# Substitutions in a nanobody against a bacterial response regulator

The target is a two-component system response regulator from the candidate phyla of bacteria.

Target sequence: MLEVLVVDDEKDICWALQIGLKDEGVHITHVYRGEDAMRQVQGRRFDAAIIDVKLPGMSGIEVSHVIRRLVPRLPILMISGYHYEEDQPIVEGIRRGDFQGFISKPFELHHVTTLLKRAIREGV

Starting nanobody, numbered sequentially along the chain: QVQLVESGGGLVQAGGSLRLSCAASGRTLDDYLVGWFRQAPGKERDIVAAIQVLIGSTYYADSVKGRFTISRDNAKNTVYLQMNSLKPEDTAVYYCNATETFKRGGERSESWGQGTQVTVSS

Predicted structure:
Amino acid sequence: MLEVLVVDDEKDICWALQIGLKDEGVHITHVYRGEDAMRQVQGRRFDAAIIDVKLPGMSGIEVSHVIRRLVPRLPILMISGYHYEEDQPIVEGIRRGDFQGFISKPFELHHVTTLLKRAIREGV
Amino acid sequence: QVQLVESGGGLVQAGGSLRLSCAASGRTLDDYLVGWFRQAPGKERDIVAAIQVLIGSTYYADSVKGRFTISRDNAKNTVYLQMNSLKPEDTAVYYCNATETFKRGGERSESWGQGTQVTVSS
Repeated sequence: MLEVLVVDDEKDICWALQIGLKDEGVHITHVYRGEDAMRQVQGRRFDAAIIDVKLPGMSGIEVSHVIRRLVPRLPILMISGYHYEEDQPIVEGIRRGDFQGFISKPFELHHVTTLLKRAIREGV
Repeated sequence: QVQLVESGGGLVQAGGSLRLSCAASGRTLDDYLVGWFRQAPGKERDIVAAIQVLIGSTYYADSVKGRFTISRDNAKNTVYLQMNSLKPEDTAVYYCNATETFKRGGERSESWGQGTQVTVSS
């Protein structure tokens, strides 16, 4: 059973991921804010994290940078929307190695599972 | 480790179209983020568009959204940039970059092509 942290302030996204990934041997822990995500990764072990770019308070890009320093080998994937102003540093975040990929909303669940399993298998 | 060759640049009138190709050899692009960057004279190299080849997720700079489309042909191990509605401001050398997104027992690899000139005349 893989343990995945999901950081997204949209309840519908978290429900879609919980339902869609349940049959893939994935258990989801969901938080709404970057501060809570940082606490979670320090309190317990995860196999990966999925982080929305747009979050209340800190951006998901900033959260990914902090979590990379806290848990250097944690695979991280970003979820981005169509027209978020914070989306523009996604390419640089991948090039720095803060996260290993991105998924655009709306997303297909099989793209999430494909990228997630590849990131966990290959590592950081 | 992956070798990149750009092609498809040239001179075109404003409002015209060009398609750039970034052909890769040595390794498949499946585990790469492939990006197109451009550099105008006296300016820094700026991101234009990128694709995460494994699942086809794309990114576009605001200045090109709706005009440019990045795509892949996995059988040819090639990434394309379709550039429509070209403006004089799009004049630059365009570079292809491939950055390994998944670590393989060491450091991530990054490769650049040699660049291809795009010139848009008024």

Every structure and binding effect here is computed, not measured.

## Step 1: F102T

We begin in the nanobody's CDR3 with F102T, which is predicted to bind worse. The phenylalanine rests against target Q100, R118, A119 and E122, around the end of a helix, while threonine reaches only E122. Binder K103 gains a backbone hydrogen bond, but that apparently cannot make up for the ring's broad surface. We keep the starting design.

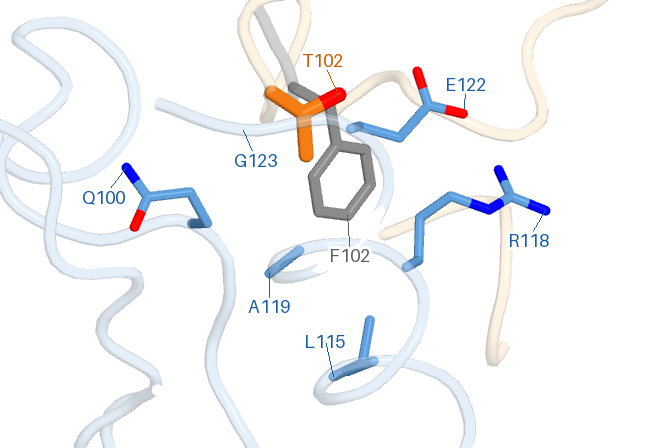
Binder F102T near target Q100, R118, A119 and E122, with the old side chain gray, the new one orange and target residues blue. The close-ups each come from a single predicted structure, whose polar contacts are dashed; some don't hold up in repeat predictions, and the text doesn't count them.

## Step 2: I55F

Over in CDR2, I55F is predicted to bind far worse. Isoleucine sits against H111, T114 and L115 on a target helix, and with phenylalanine no reliable complex emerges. Both are hydrophobic, so the rigid ring may simply be the wrong shape. The running best stands.

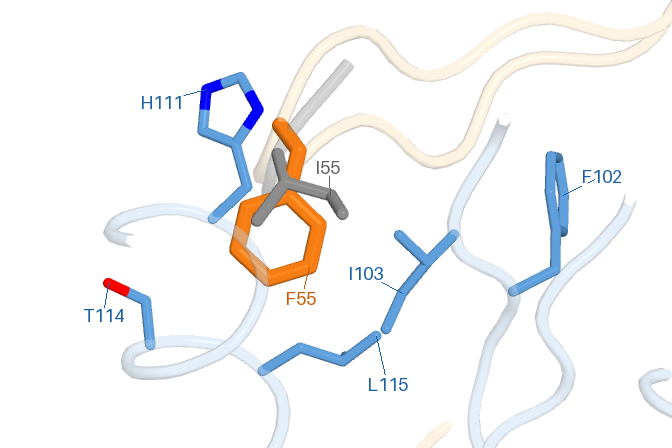
Binder I55F beside target H111, T114 and L115.

## Step 3: S57I

Two positions along, S57I gives far better predicted binding. Serine hydrogen-bonds to the backbone of target F102, in a strand, whereas isoleucine leans on the neighboring I103. Binder Q52 also loses its bond to that backbone, but Y59 picks one up, and binder A50 now meets target V91. The benefit plausibly comes from nonpolar contact and this resettling of CDR2. This becomes the running best.

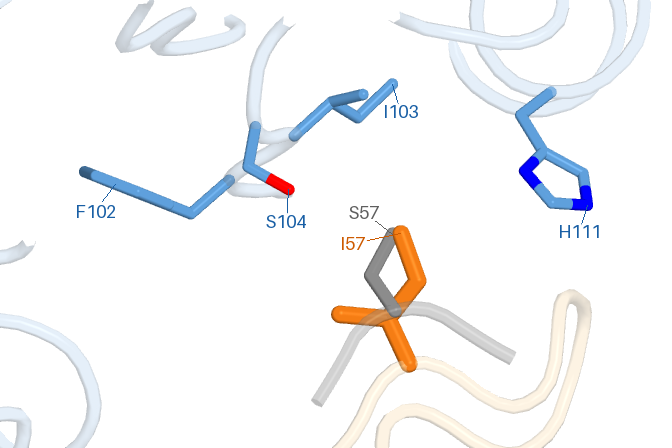
Binder S57I beside target F102 and I103.

## Step 4: I55G, F102V and R104K

Together, I55G, F102V and R104K are predicted to bind far worse, and the nanobody finds no dependable placement. Glycine removes the side chain facing target H111, T114 and L115, valine shrinks the one facing R118 and A119, and lysine replaces an arginine touching G123. Lost packing is a likely cause, though we cannot divide the blame. None is kept.

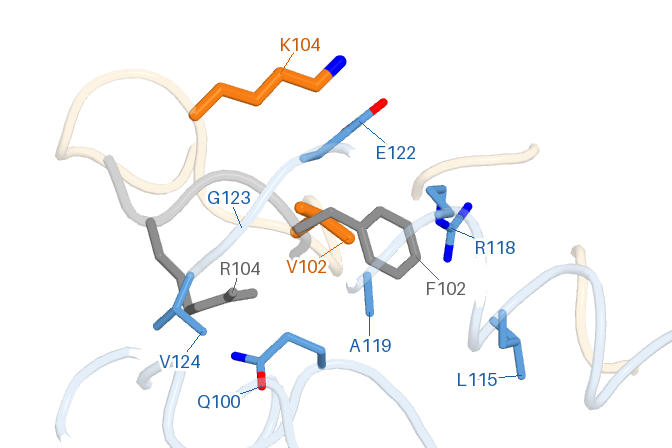
Binder F102V and R104K near target R118, A119, E122 and G123.

## Step 5: I57A, Y59K and T99V

Next come I57A and Y59K in CDR2 with T99V in CDR3, and the design is predicted to bind better. Like the tyrosine, K59 lies along target D87, I90, V91 and F102. It gives up the backbone bond to F102 and contact with I94, but adds a salt bridge to D87 and a hydrogen bond to S80. Alanine touches target F102 instead of I103, and valine only grazes R95, where threonine packed.

Lysine's greasy stem and charged tip look well suited here, but this step cannot credit any one substitution. All three carry forward.

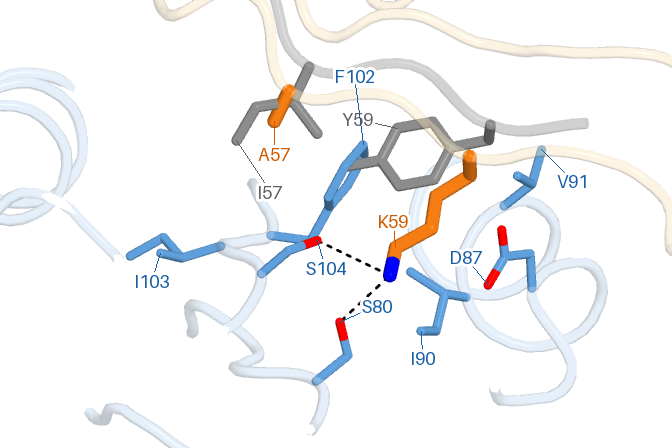
Binder Y59K and I57A near target S80, D87, F102 and I103.

## Step 6: N97D

With N97D in CDR3, predicted binding is far worse. Asparagine hydrogen-bonds to target R95, so you might expect aspartate to form a salt bridge. Instead, no credible pose appears. The contacts do not explain this, and we retain asparagine.

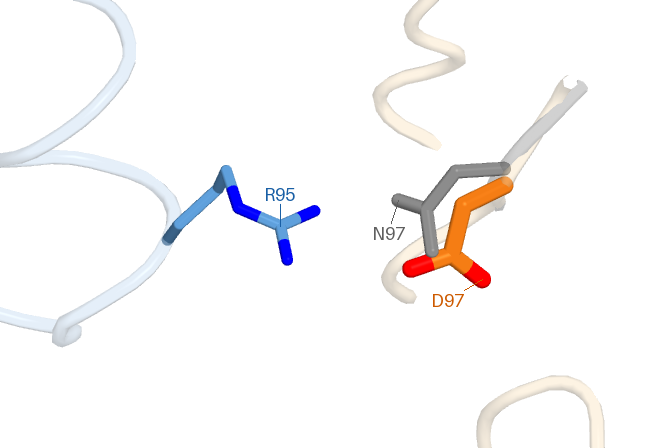
Binder N97D and target R95, with the variant laid onto the earlier pose.

## Step 7: K59N

Back in CDR2, K59N is predicted to bind far worse. Asparagine touches only target F102, losing the salt bridge to D87, the bond to S80 and the packing against I90 and V91. Short and neutral, it seems unable to do either of lysine's jobs. K59 stays.

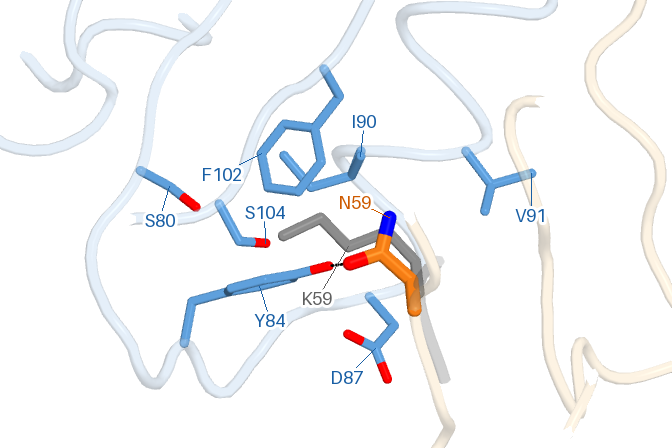
Binder K59N near target S80, D87, I90, V91 and F102.

## Step 8: Q52F

The prediction for Q52F, also in CDR2, is far worse binding. Phenylalanine meets the same target residues as glutamine, G101, F102 and L115, but cannot hydrogen-bond to the F102 backbone. Binder I55 also slips off target T114. Either the missing bond or the ring's bulk could be responsible, and the running best is unchanged.

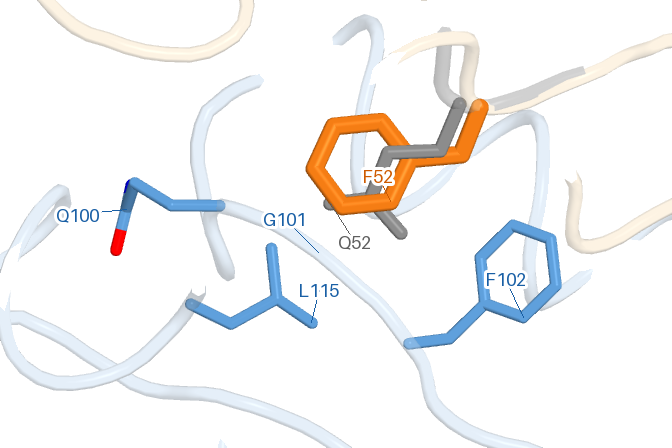
Binder Q52F facing target G101, F102 and L115.

## Step 9: Q52Y

Q52Y is predicted to bind far worse as well. Tyrosine trades glutamine's bond for one to the backbone of target Q100, yet binder L54 and I55 both lose T114. Since a hydrogen bond does not rescue the ring, crowding of the loop looks the likelier explanation. We set it aside.

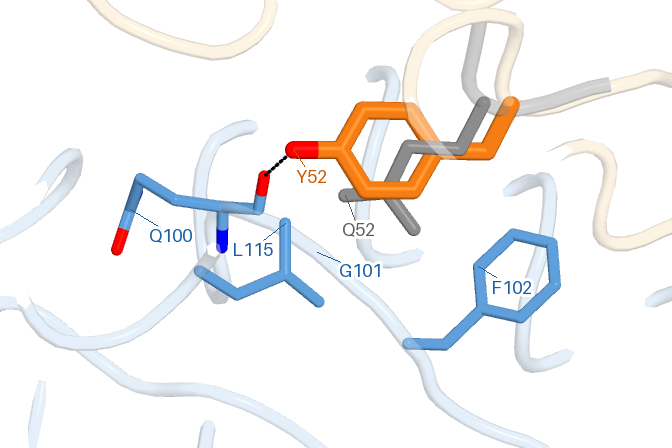
Binder Q52Y facing target Q100, G101, F102 and L115.

## Step 10: K59R

K59R preserves the charge, yet is predicted to bind far worse. Arginine keeps the links to target D87 and S80 and adds one to the G81 backbone. However, it leaves I90 and V91, and binder A50 and N97 lose their partners. Charge alone appears insufficient, so we stay with lysine, whose slimmer tip may let its stem lie against the helix.

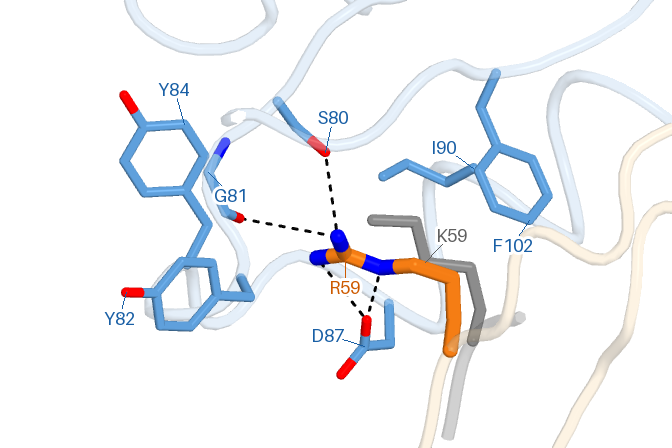
Binder K59R near target S80, G81, D87 and I90.

## Step 11: I55K

For I55K, we again see far worse predicted binding. No convincing complex forms once lysine replaces the isoleucine against target H111, T114 and L115. A flexible, charged side chain probably suits this snug, largely nonpolar patch poorly. Isoleucine remains.

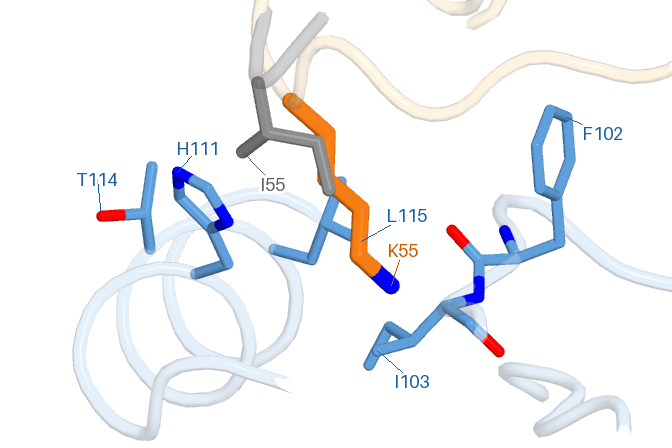
Binder I55K near target H111, T114 and L115, with the variant laid onto the earlier pose.

## Step 12: Q52L

Now take Q52L, which is predicted to bind better. Leucine stays against target G101 and F102, giving up L115 and glutamine's backbone bond. Around it, binder L33 gains target F102 and binder I55 gains I103. So the bond is dispensable, and a moderately sized hydrophobic residue seems to let its neighbors close in where the rings did not. This is our new running best.

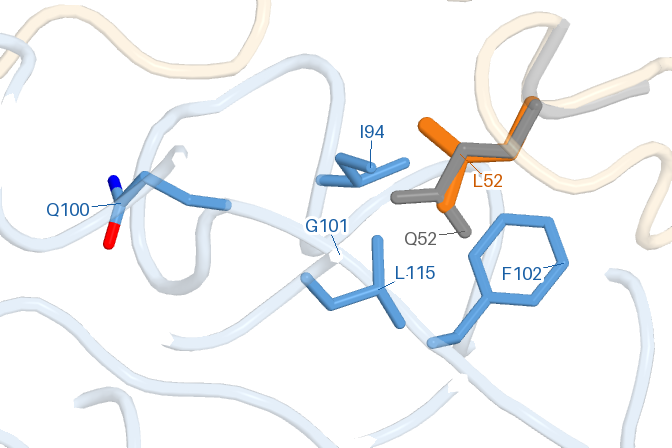
Binder Q52L beside target G101, F102 and L115.

## Step 13: T101D

In CDR3, T101D is predicted to bind far worse, leaving no trustworthy pose. Threonine touches target I94 and hydrogen-bonds to the backbone of Q100. Aspartate lacks both its methyl group and its hydroxyl donor, and burying a charge there is probably costly. We keep threonine.

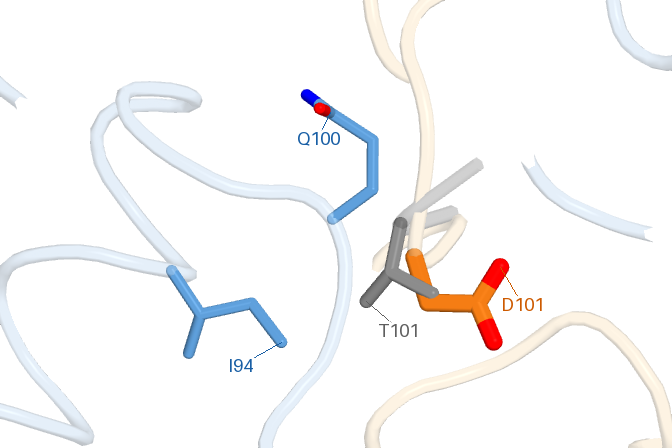
Binder T101D near target I94 and Q100, with the variant laid onto the earlier pose.

## Step 14: K59L, F102K and R108E

Combining K59L, F102K and R108E makes predicted binding far worse, and the nanobody docks differently. L59 meets target E35, M38 and M58, while K102 has no stable partner. E108 pairs with target R39, where arginine had bonded to the backbone of I94 and R95. These contacts probably reflect loss of the original fit, for which no single substitution can be blamed. All are dropped.

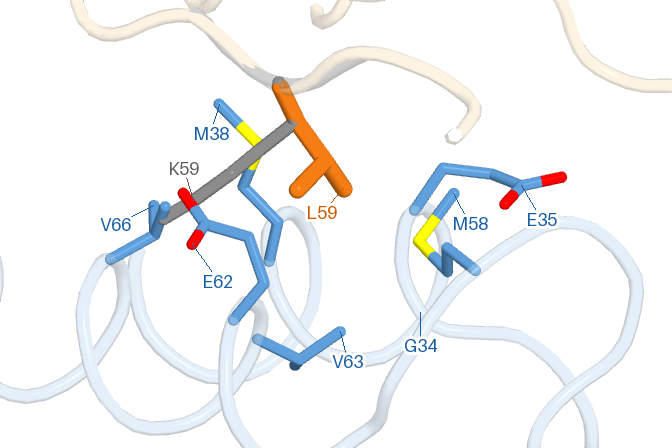
Binder K59L near target E35, M38 and M58, with the old binder laid onto the new pose.

## Step 15: I55V, A57N and K59Y

The CDR2 trio I55V, A57N and K59Y is predicted to bind far worse. Valine holds the target helix but misses I103. Asparagine bonds to the backbone of target F102, where alanine packed, and tyrosine loses V91 along with lysine's polar links to S80, S104 and D87. The loop seems to loosen overall, though the individual effects are inseparable. The running best holds.

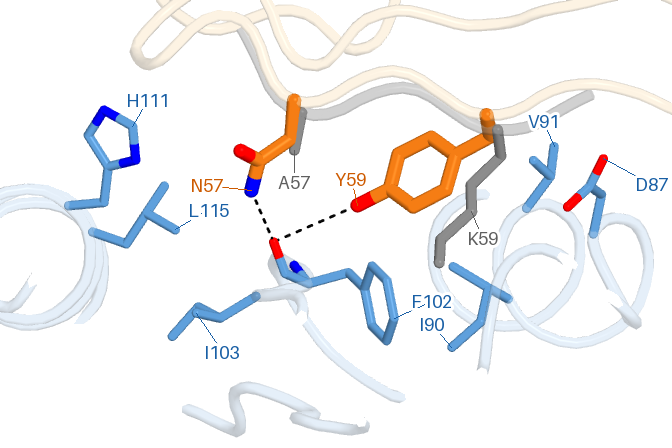
Binder K59Y and A57N near target D87, I90, V91 and F102.

## Step 16: K59Y, F102V and R104K

K59Y with F102V and R104K is predicted to bind far worse, with no well-defined complex. The set removes the salt bridge to target D87 and the ring against L115, R118 and A119. It also replaces an arginine that, in the running best, bonds to the backbone of target R73, A119, I120 and E122, a network lysine could hardly reproduce. Any of these could matter, and none is adopted.

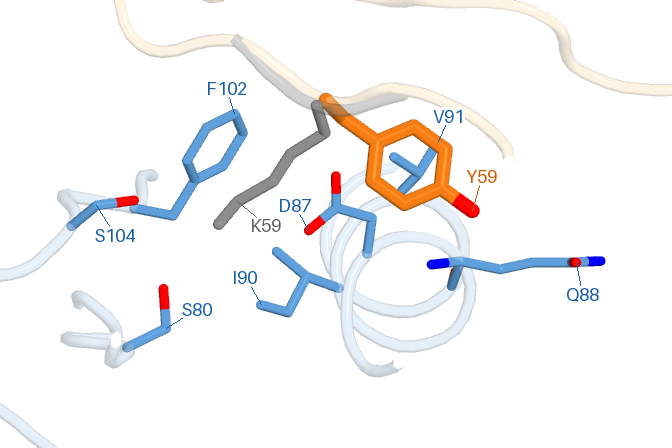
Binder K59Y near target S80, D87 and V91, with the variant laid onto the earlier pose.

## What this target wants from a binder

The overall best comes from step 12. It carries Q52L, S57A, Y59K and T99V, and is predicted to bind far better than the start, with a confidently modelled interface.

Its sequence: QVQLVESGGGLVQAGGSLRLSCAASGRTLDDYLVGWFRQAPGKERDIVAAILVLIGATKYADSVKGRFTISRDNAKNTVYLQMNSLKPEDTAVYYCNAVETFKRGGERSESWGQGTQVTVSS

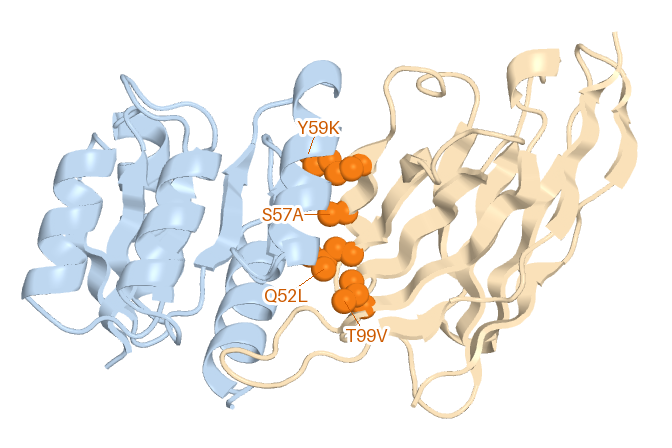
The whole final complex, with the target pale blue, the binder pale orange and side chains that differ from the start as orange spheres.

The predictions favor a closely fitted, mostly aliphatic CDR2 across the target's G101–I103 strand and the helices beside it. That means leucine at binder position 52 and isoleucine at 55. At 57, isoleucine outperforms serine, and alanine serves in the best combination. At 59 they favor lysine, with its stem against target I90 and V91 and its tip reaching D87 and S80.

In CDR3, they favor phenylalanine at 102 against the helix bearing target R118, and neutral polar residues at 97 and 101, facing target R95 and Q100. Binder R104 and R108 bond to the target backbone in the model, though neither was changed alone.

The predictions argue against aromatic rings at binder 52 and 55, lysine at 55, aspartate at 97 or 101, a small residue at 102, and asparagine or arginine at 59. On this surface, an extra hydrogen bond appears to be a poor trade for lost nonpolar fit.